# Side-chain replacements in a minibinder against a Photobacterium orphan protein

The target was an orphan protein from Photobacterium, possibly a single domain of it.

Target sequence: MYIEHKHFKLPNNASEVDVFISPTGDIEVMIEGNQQVLKGDFHNLSFKKMNAGIDLIYKTRSKKSSWDIILTPQDAEMVTKMMNEADENYEIIMRDL

Starting binder sequence: DPEDLTPEKFEDLINKIAETYGVKRAFIKINGVEEEVSVEELIRRVKALAAAGGREPIDLTLVAPDRTIELPVVTEGGIVKLQKFYVRRYNN

Predicted structure:
């Protein structure tokens, strides 16, 4: 299984996160010091401008599986780039195997 | 879920990863001993270990300018078993 990964530093509290993105459209966010993994999919993600940065929002019908995190504008761009590239690179690498 | 690759499919996978990301350096790690090799030599050695018929866990690392690709494989019975591989972008 192919997984894109990048480590980020969050604004406001210097917390660090690891973001994992699969070409199947799955995202996982692990917050340093937190045992809980935030899980989502690309269809239910959105970005919203906030005073503190860019809010990456995962919203579903179940509020319990919904979450959000604040990213710097640069990190939000990188997450978007990772999501866009994951599917394309996976197809180049894996489709003809 | 593991993928069972023939040596030829393994070679195709490594070559496509190398081409896609512009891989410059490669490493093979067996029994905790890591060695830098060419991509071609990495492929040759993994295929030779698969053909030898024993069971050999191998950690492969491919290094590109902007990321590393980590492939833990096991050679066994003439095939290369790949459970998962990671494409890790560098921290800033």
């Amino acid at each position: 299984m192919y997984i894109e990964h990048k480590h980020f530093k969050l604004p406001n509290n210097a917390s660090e996160v690891d973001v994992f993105i699969s070409p199947t459209g799955d995202i996982e966010v692990m917050i340093e010091g937190n045992q809980q993994v935030l899980k989502g999919d690309f269809h239910n993600l959105s970005f919203k401008k906030m005073n503190a940065g860019i809010d990456l929002i995962y919203k579903t019908r179940s509020k319990k599986s919904s979450w959000d995190i604040i990213l710097t504008p640069q990190d939000a761009e990188m997450v978007t780039k990772m999501m866009n590239e994951a599917d394309e690179n996976y197809e180049i690498i894996m489709r003809d195997l | 879920d593991p993928e069972d690759l023939t040596p030829e499919k393994f070679e195709d996978l490594i070559n496509k990863i190398a081409e896609t990301y512009g891989v410059k350096r490669a490493f093979i790690k067996i029994n905790g001993v890591e060695e830098e090799v060419s991509v071609e030599e990495l492929i040759r050695r993994v295929k030779a270990l698969a053909a030898a018929g024993g069971r050999e866990p191998i950690d492969l690392t491919l290094v590109a300018p902007d990321r590393t690709i980590e492939l833990p494989v096991v050679t066994e019975g003439g095939i290369v078993k790949l459970q998962k591989f990671y494409v890790r972008r560098y921290n800033n």

Nothing here was measured at the bench, and every structure and outcome is a computed prediction.

Step 1. The binder first received R89K and N91Y together. R89, on a strand paired with the target's N-terminal strand, had formed salt bridges with target E4 and E85 and a backbone hydrogen bond with H5. It had also rested against target K6, M78 and M82, close to the positive K81, while binder N91 had touched target H7. The variant ranked lower than the starting design, which remained the current lead. The model could not place it reliably on the target, and neither replacement could be blamed alone.

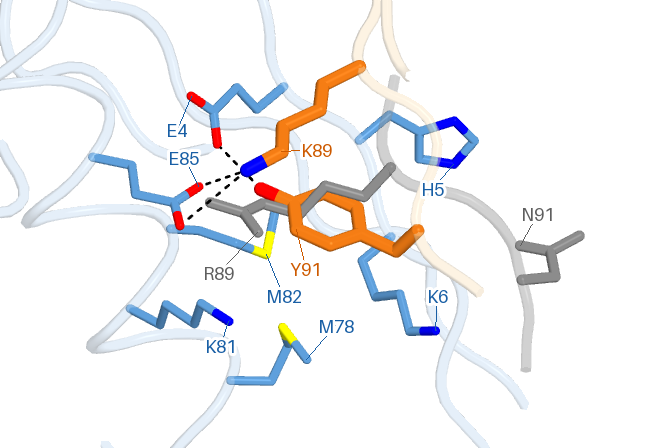
R89K and N91Y near target E4, H5, K6, M78, K81, M82 and E85, with old side chains in gray, new ones in orange and target residues in blue. Dashes in these pictures mark polar contacts in a single prediction; the description keeps to bonds found in a majority of the models.

Step 2. Y21D replaced a tyrosine in the binder's first helix that had hydrogen-bonded to target Y2 and lain against N89 and I93. The result was a predicted loss, with no dependable bound structure. Aspartate is short and charged, and it probably could not cover the patch of target helix that the ring had covered.

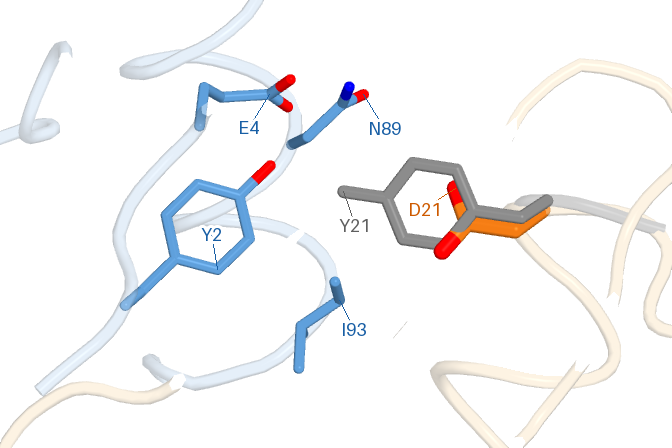
Y21D, overlaid on the earlier pose, with target Y2, E4, N89 and I93.

Step 3. Earlier in the same helix, K9I changed a lysine that had leaned on target L97. Predicted affinity decreased, and the binding arrangement became uncertain. Isoleucine might seem a natural partner for leucine, but its branched side chain has less reach than lysine and is less suited to a helix, either of which may have mattered.

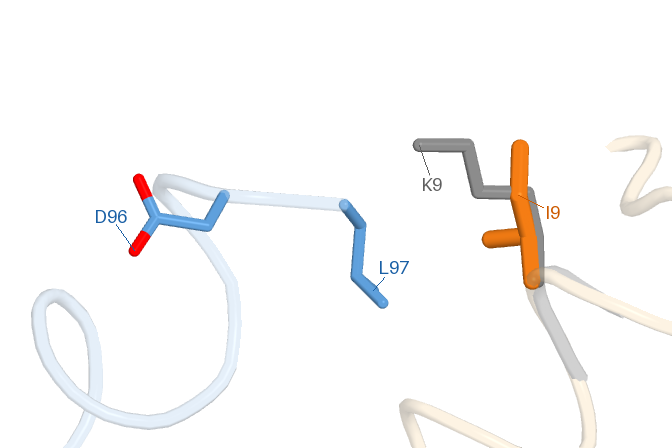
K9I, overlaid on the earlier pose, beside target D96 and L97.

Step 4. R89H, made alone, replaced the arginine that had bridged to target E4 and E85 while sitting near K81. This design ranked higher and became the current lead. H89 gave up the salt bridges but hydrogen-bonded to target E4, keeping the backbone bond to H5 and the packing against K6, M78 and M82. Binder Y86 also reached target F20. A mostly neutral histidine plausibly relieved repulsion from target K81, which the lysine of step 1 would not have done.

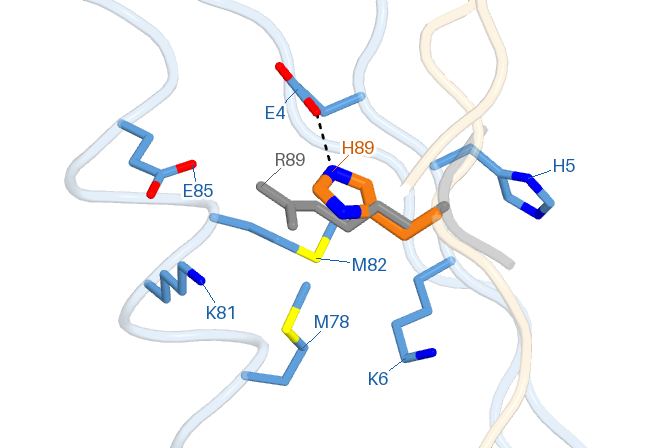
R89H among target E4, H5, K6, M78, K81, M82 and E85.

Step 5. Q83Y was paired with V87D. Binder Q83 had only grazed target M1, whereas V87 had packed against target Y2 and E4 and made backbone hydrogen bonds with I3 and H5. The predicted loss was large, and no credible complex emerged. V87D was the likelier cause, though it was not tested alone, because aspartate favors strands poorly and would bring a negative charge next to target E4.

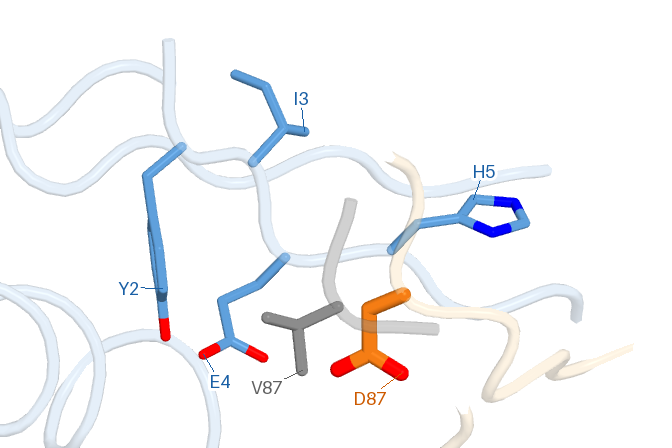
V87D, overlaid on the earlier pose, with target Y2, I3, E4 and H5.

Step 6. K16G and R67D changed two basic binder residues. In the current lead, K16 had touched target I93 and formed a salt bridge with D96, and R67 had paired with target E85. By the model, the variant was far less likely to bind, and its position on the target was unresolved. Glycine may have loosened the helix as well as removing contacts, and aspartate may have repelled the target's glutamates, but the effects could not be separated.

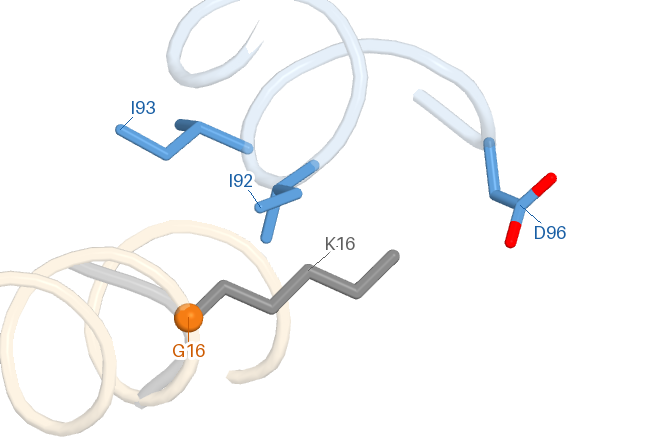
K16G, overlaid on the earlier pose, facing target I92, I93 and D96.

Step 7. L13Y exchanged a leucine of the binder's first helix that had sat against target L97. It ranked far lower, and the model settled on no trustworthy pose. The larger, polar-tipped tyrosine probably did not fit the space that leucine had occupied against the target's C-terminal end.

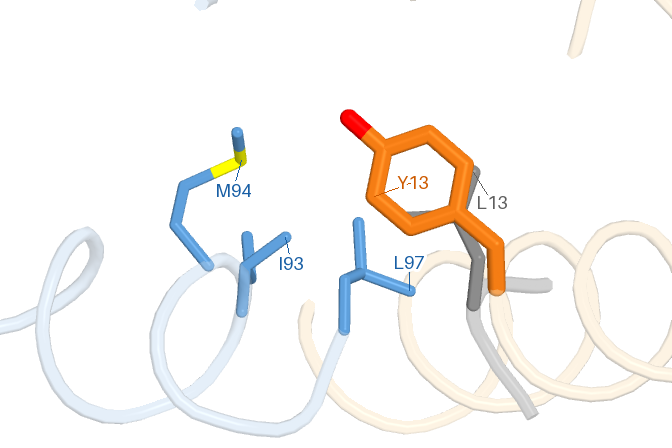
L13Y with target I93, M94 and L97.

Step 8. D12K and F85M came together. D12, in the binder's helix, had made no lasting target contact, while F85 had formed backbone hydrogen bonds with target M1 and I3 and packed against M1, Y2 and M94. Predicted affinity increased greatly, and both replacements passed into the current lead. K12 hydrogen-bonded to the backbone of target D96 and lay against L97, and M85 kept the strand pairing and the contact with target Y2. Binder K16 traded its salt bridge with target D96 for hydrogen bonds to the backbone of I92 and R95, while binder K84 and Y86 lost touch with target I3 and F20, respectively. A better hold on the target's tail may explain the gain, although the flexible methionine could also have contributed.

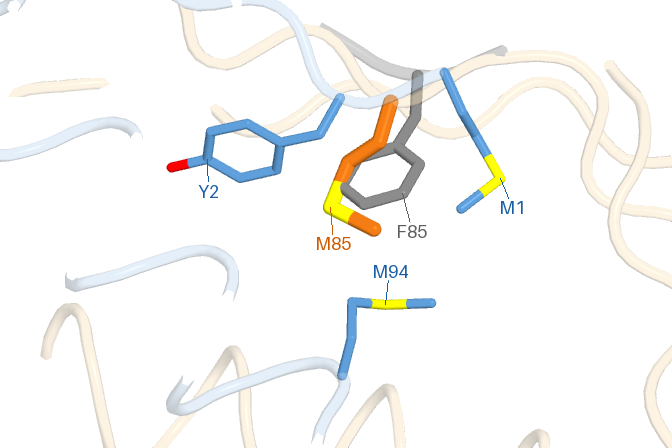
F85M with target M1, Y2 and M94.

Step 9. K9M and K16W put hydrophobic side chains in place of two helix lysines. K9 had contacted target L97, and K16 had lain over target I93 while bonding to the backbone of I92 and R95. A large predicted loss followed, without a reliable model of the complex. Tryptophan probably could not reproduce the bonds of lysine's slender, charged tip, but K9M may have shared the blame, given step 3.

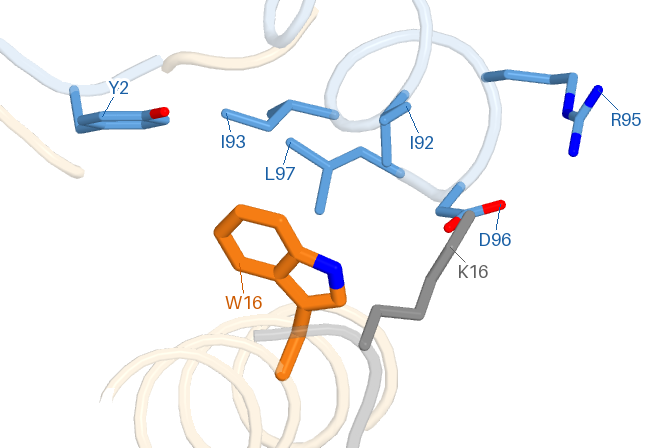
K16W with target Y2, I92, I93, R95, D96 and L97.

Step 10. R88H altered a binder strand residue that had both hydrogen-bonded to and packed against target H5. The design ranked lower. H88 made the same kinds of contact with that histidine, so the contacts did not explain the difference.

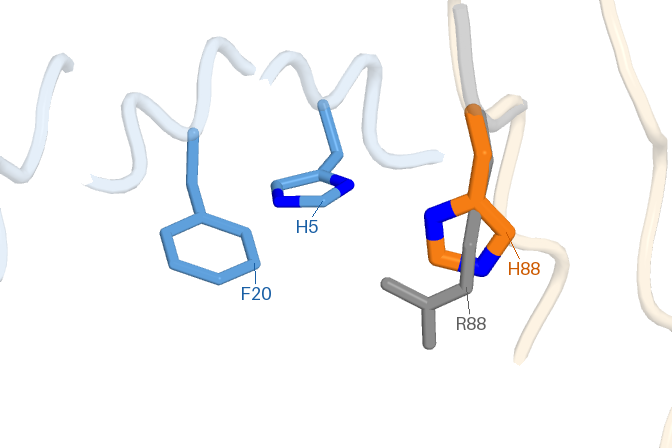
R88H beside target H5 and F20.

Step 11. R67V replaced an arginine that, in the current lead, had merely brushed target E4, E85 and N89. Predicted affinity decreased sharply. V67 made no consistent target contact. Binder E3 and L82 lost target M1 and binder Y21 lost target N89, although binder M85 gained target I93. A long, positive side chain near the target's glutamates may have helped to seat the binder even without a fixed salt bridge, which would also fit step 6.

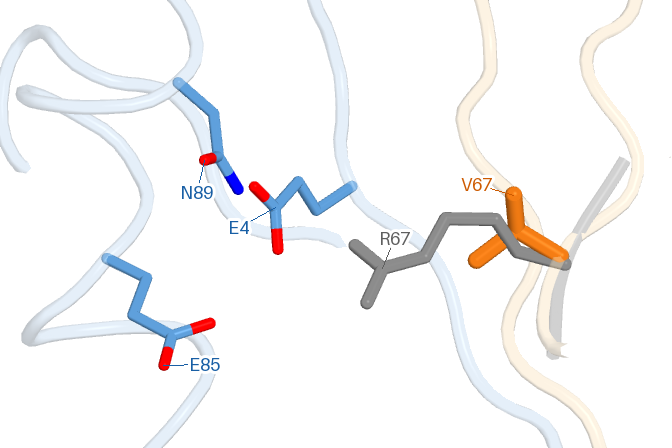
R67V with target E4, E85 and N89.

Step 12. E8D was combined with Y86M. Binder E8 had had no regular partner on the target, and Y86 had rested on target I3. The ranking was about the same, and the current lead was kept. D8 still made no steady contact, M86 touched target I3 and F20, and binder R67 formed a salt bridge with target E4. These added contacts brought no clear predicted benefit.

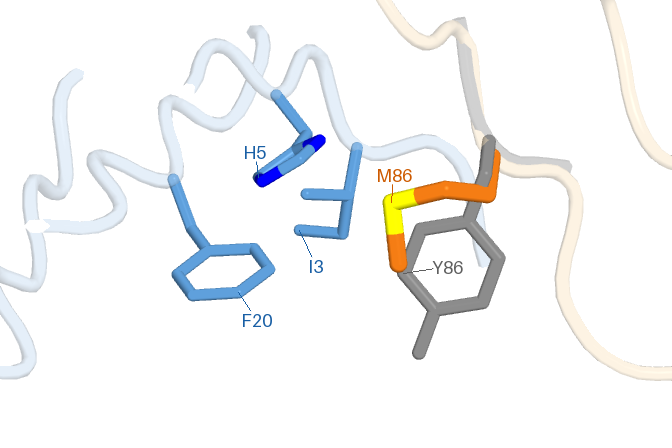
Y86M with target I3, H5 and F20.

Step 13. T20H changed a threonine in the binder's helix that had only skimmed target N89, I92 and I93. It gave a predicted gain and became the current lead. H20 hydrogen-bonded to target N89 and packed against I92 and I93, while binder L82 lost contact with target M1. The larger histidine apparently spanned a gap between the two helices that threonine had left open.

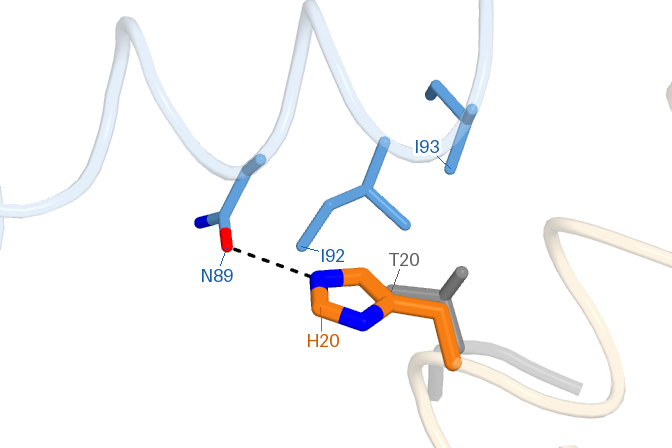
T20H facing target N89, I92 and I93.

Step 14. N92A trimmed the binder's last residue, which had held no stable contact with the target. Predicted affinity was essentially unchanged, and the replacement was not carried forward. A92 made only glancing contact with target K6, suggesting that little depended on this side chain.

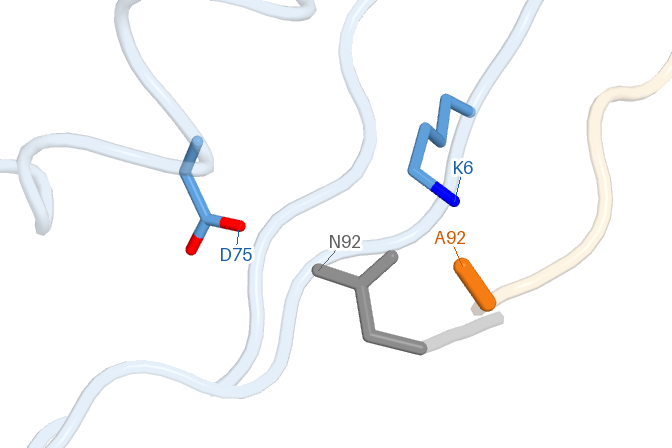
N92A near target K6 and D75.

Step 15. Y21F and K84A were made together. Binder Y21 had hydrogen-bonded to target Y2 and touched N89, and K84 had lain against target M1. The model judged this variant more likely to bind, and it became the current lead. F21 kept the contact with target N89 without the hydrogen bond, and A84 scarcely reached target M1. Binder M85 gained packing against target Y90 and M94, and binder Y86 shifted from target I3 to M1. Neither replacement could be credited alone, but comparison with step 2 suggested that the ring at position 21 mattered more than its hydroxyl.

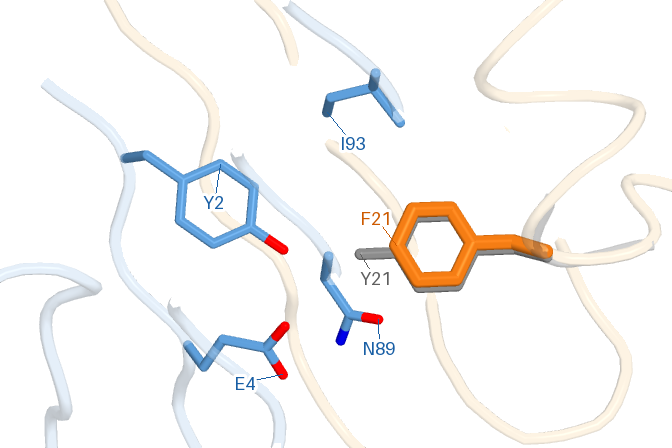
Y21F with target Y2, E4, N89 and I93.

Step 16. K16R and M85R introduced two arginines. K16 had bonded to the backbone of target I92 and R95 and touched I93. M85 had paired with the backbone of target M1 and I3, its side chain among Y2, Y90, I93 and M94. The variant ranked far lower. R16 stayed on target I93 and bonded to the backbone of I93 and R95, but R85 retained only its backbone bond to target M1. Binder H20 lost target I93, and binder V87 and H89 lost target E4, although binder F21 and Y86 gained target Y2 and I3, respectively. The pattern pointed to a charge poorly tolerated in the hydrophobic site around position 85, without clearing K16R.

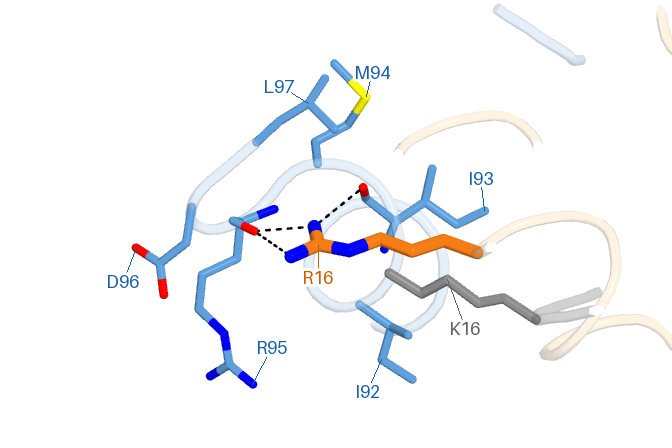
K16R with target I92, I93, M94, R95, D96 and L97.

Step 17. Y86M was tried on its own, replacing a tyrosine that by then touched target M1. There was no clear predicted gain or loss, so the current lead stood. M86 contacted target I3 instead, and binder N92 lost a hydrogen bond that it had made to target K6 in the current lead. As in step 12, position 86 seemed to accept either side chain.

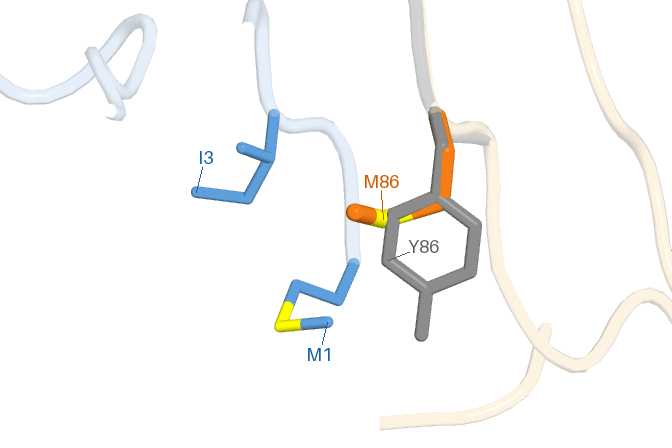
Y86M beside target M1 and I3.

Step 18. A84M lengthened the binder alanine that had been only just in reach of target M1. It ranked about level with the current lead and was not kept. M84 packed against target M1 and I3 while binder Y86 lost target M1, so one contact may simply have substituted for another.

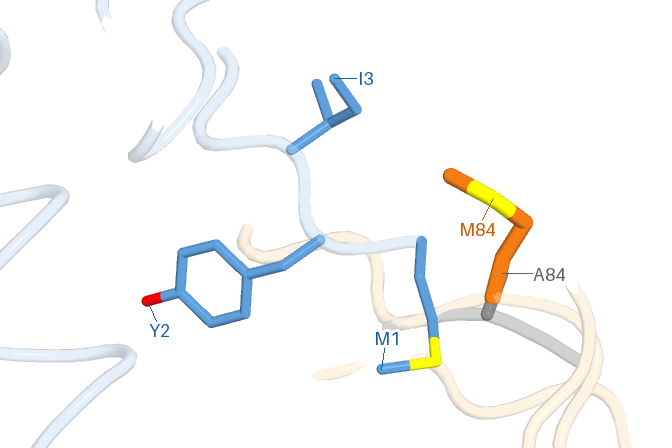
A84M with target M1, Y2 and I3.

The best design overall was that of step 15, which carried D12K, T20H, Y21F, K84A, F85M and R89H and ranked far higher than the start.

Final binder sequence: DPEDLTPEKFEKLINKIAEHFGVKRAFIKINGVEEEVSVEELIRRVKALAAAGGREPIDLTLVAPDRTIELPVVTEGGIVKLQAMYVRHYNN

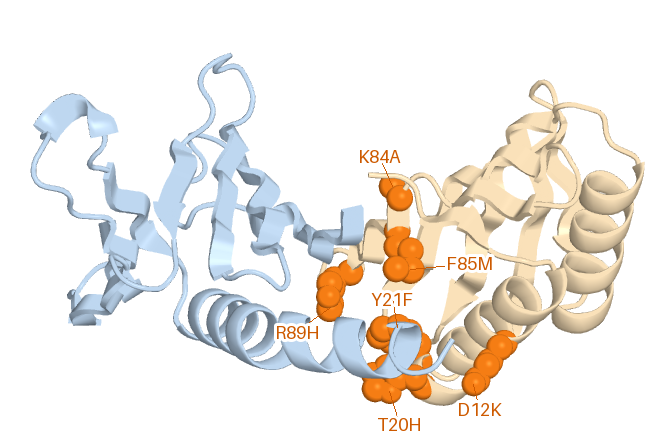
The final complex, with the target in pale blue, the binder in pale orange and side chains that differ from the start as orange spheres.

The predictions favored a binder that held both ends of the target sequence. Along the target's N-terminal strand, binder positions 85, 87 and 89 supplied backbone hydrogen bonds to target M1, I3 and H5. The preferred side chains were a flexible, hydrophobic methionine at 85, a strand-forming valine at 87, arginine at 88, and a mostly neutral histidine at 89 that could bond to target E4. Binder R67 supplied a positive charge near the target's glutamates. Binder positions 8, 84, 86 and 92 appeared tolerant of the replacements tried.

Against the target's C-terminal helix and tail, the predictions favored lysines at binder positions 9, 12 and 16, the latter two bonding to the target backbone. Binder L13 and I17 provided aliphatic packing around target I93, with histidine preferred at binder position 20 and an aromatic ring at 21, both beside target N89. Single replacements in the binder argued against isoleucine at 9, tyrosine at 13, aspartate at 21, valine at 67 and histidine at 88. Paired replacements argued, less conclusively, against replacing K16 or placing a charge at 85 or 87.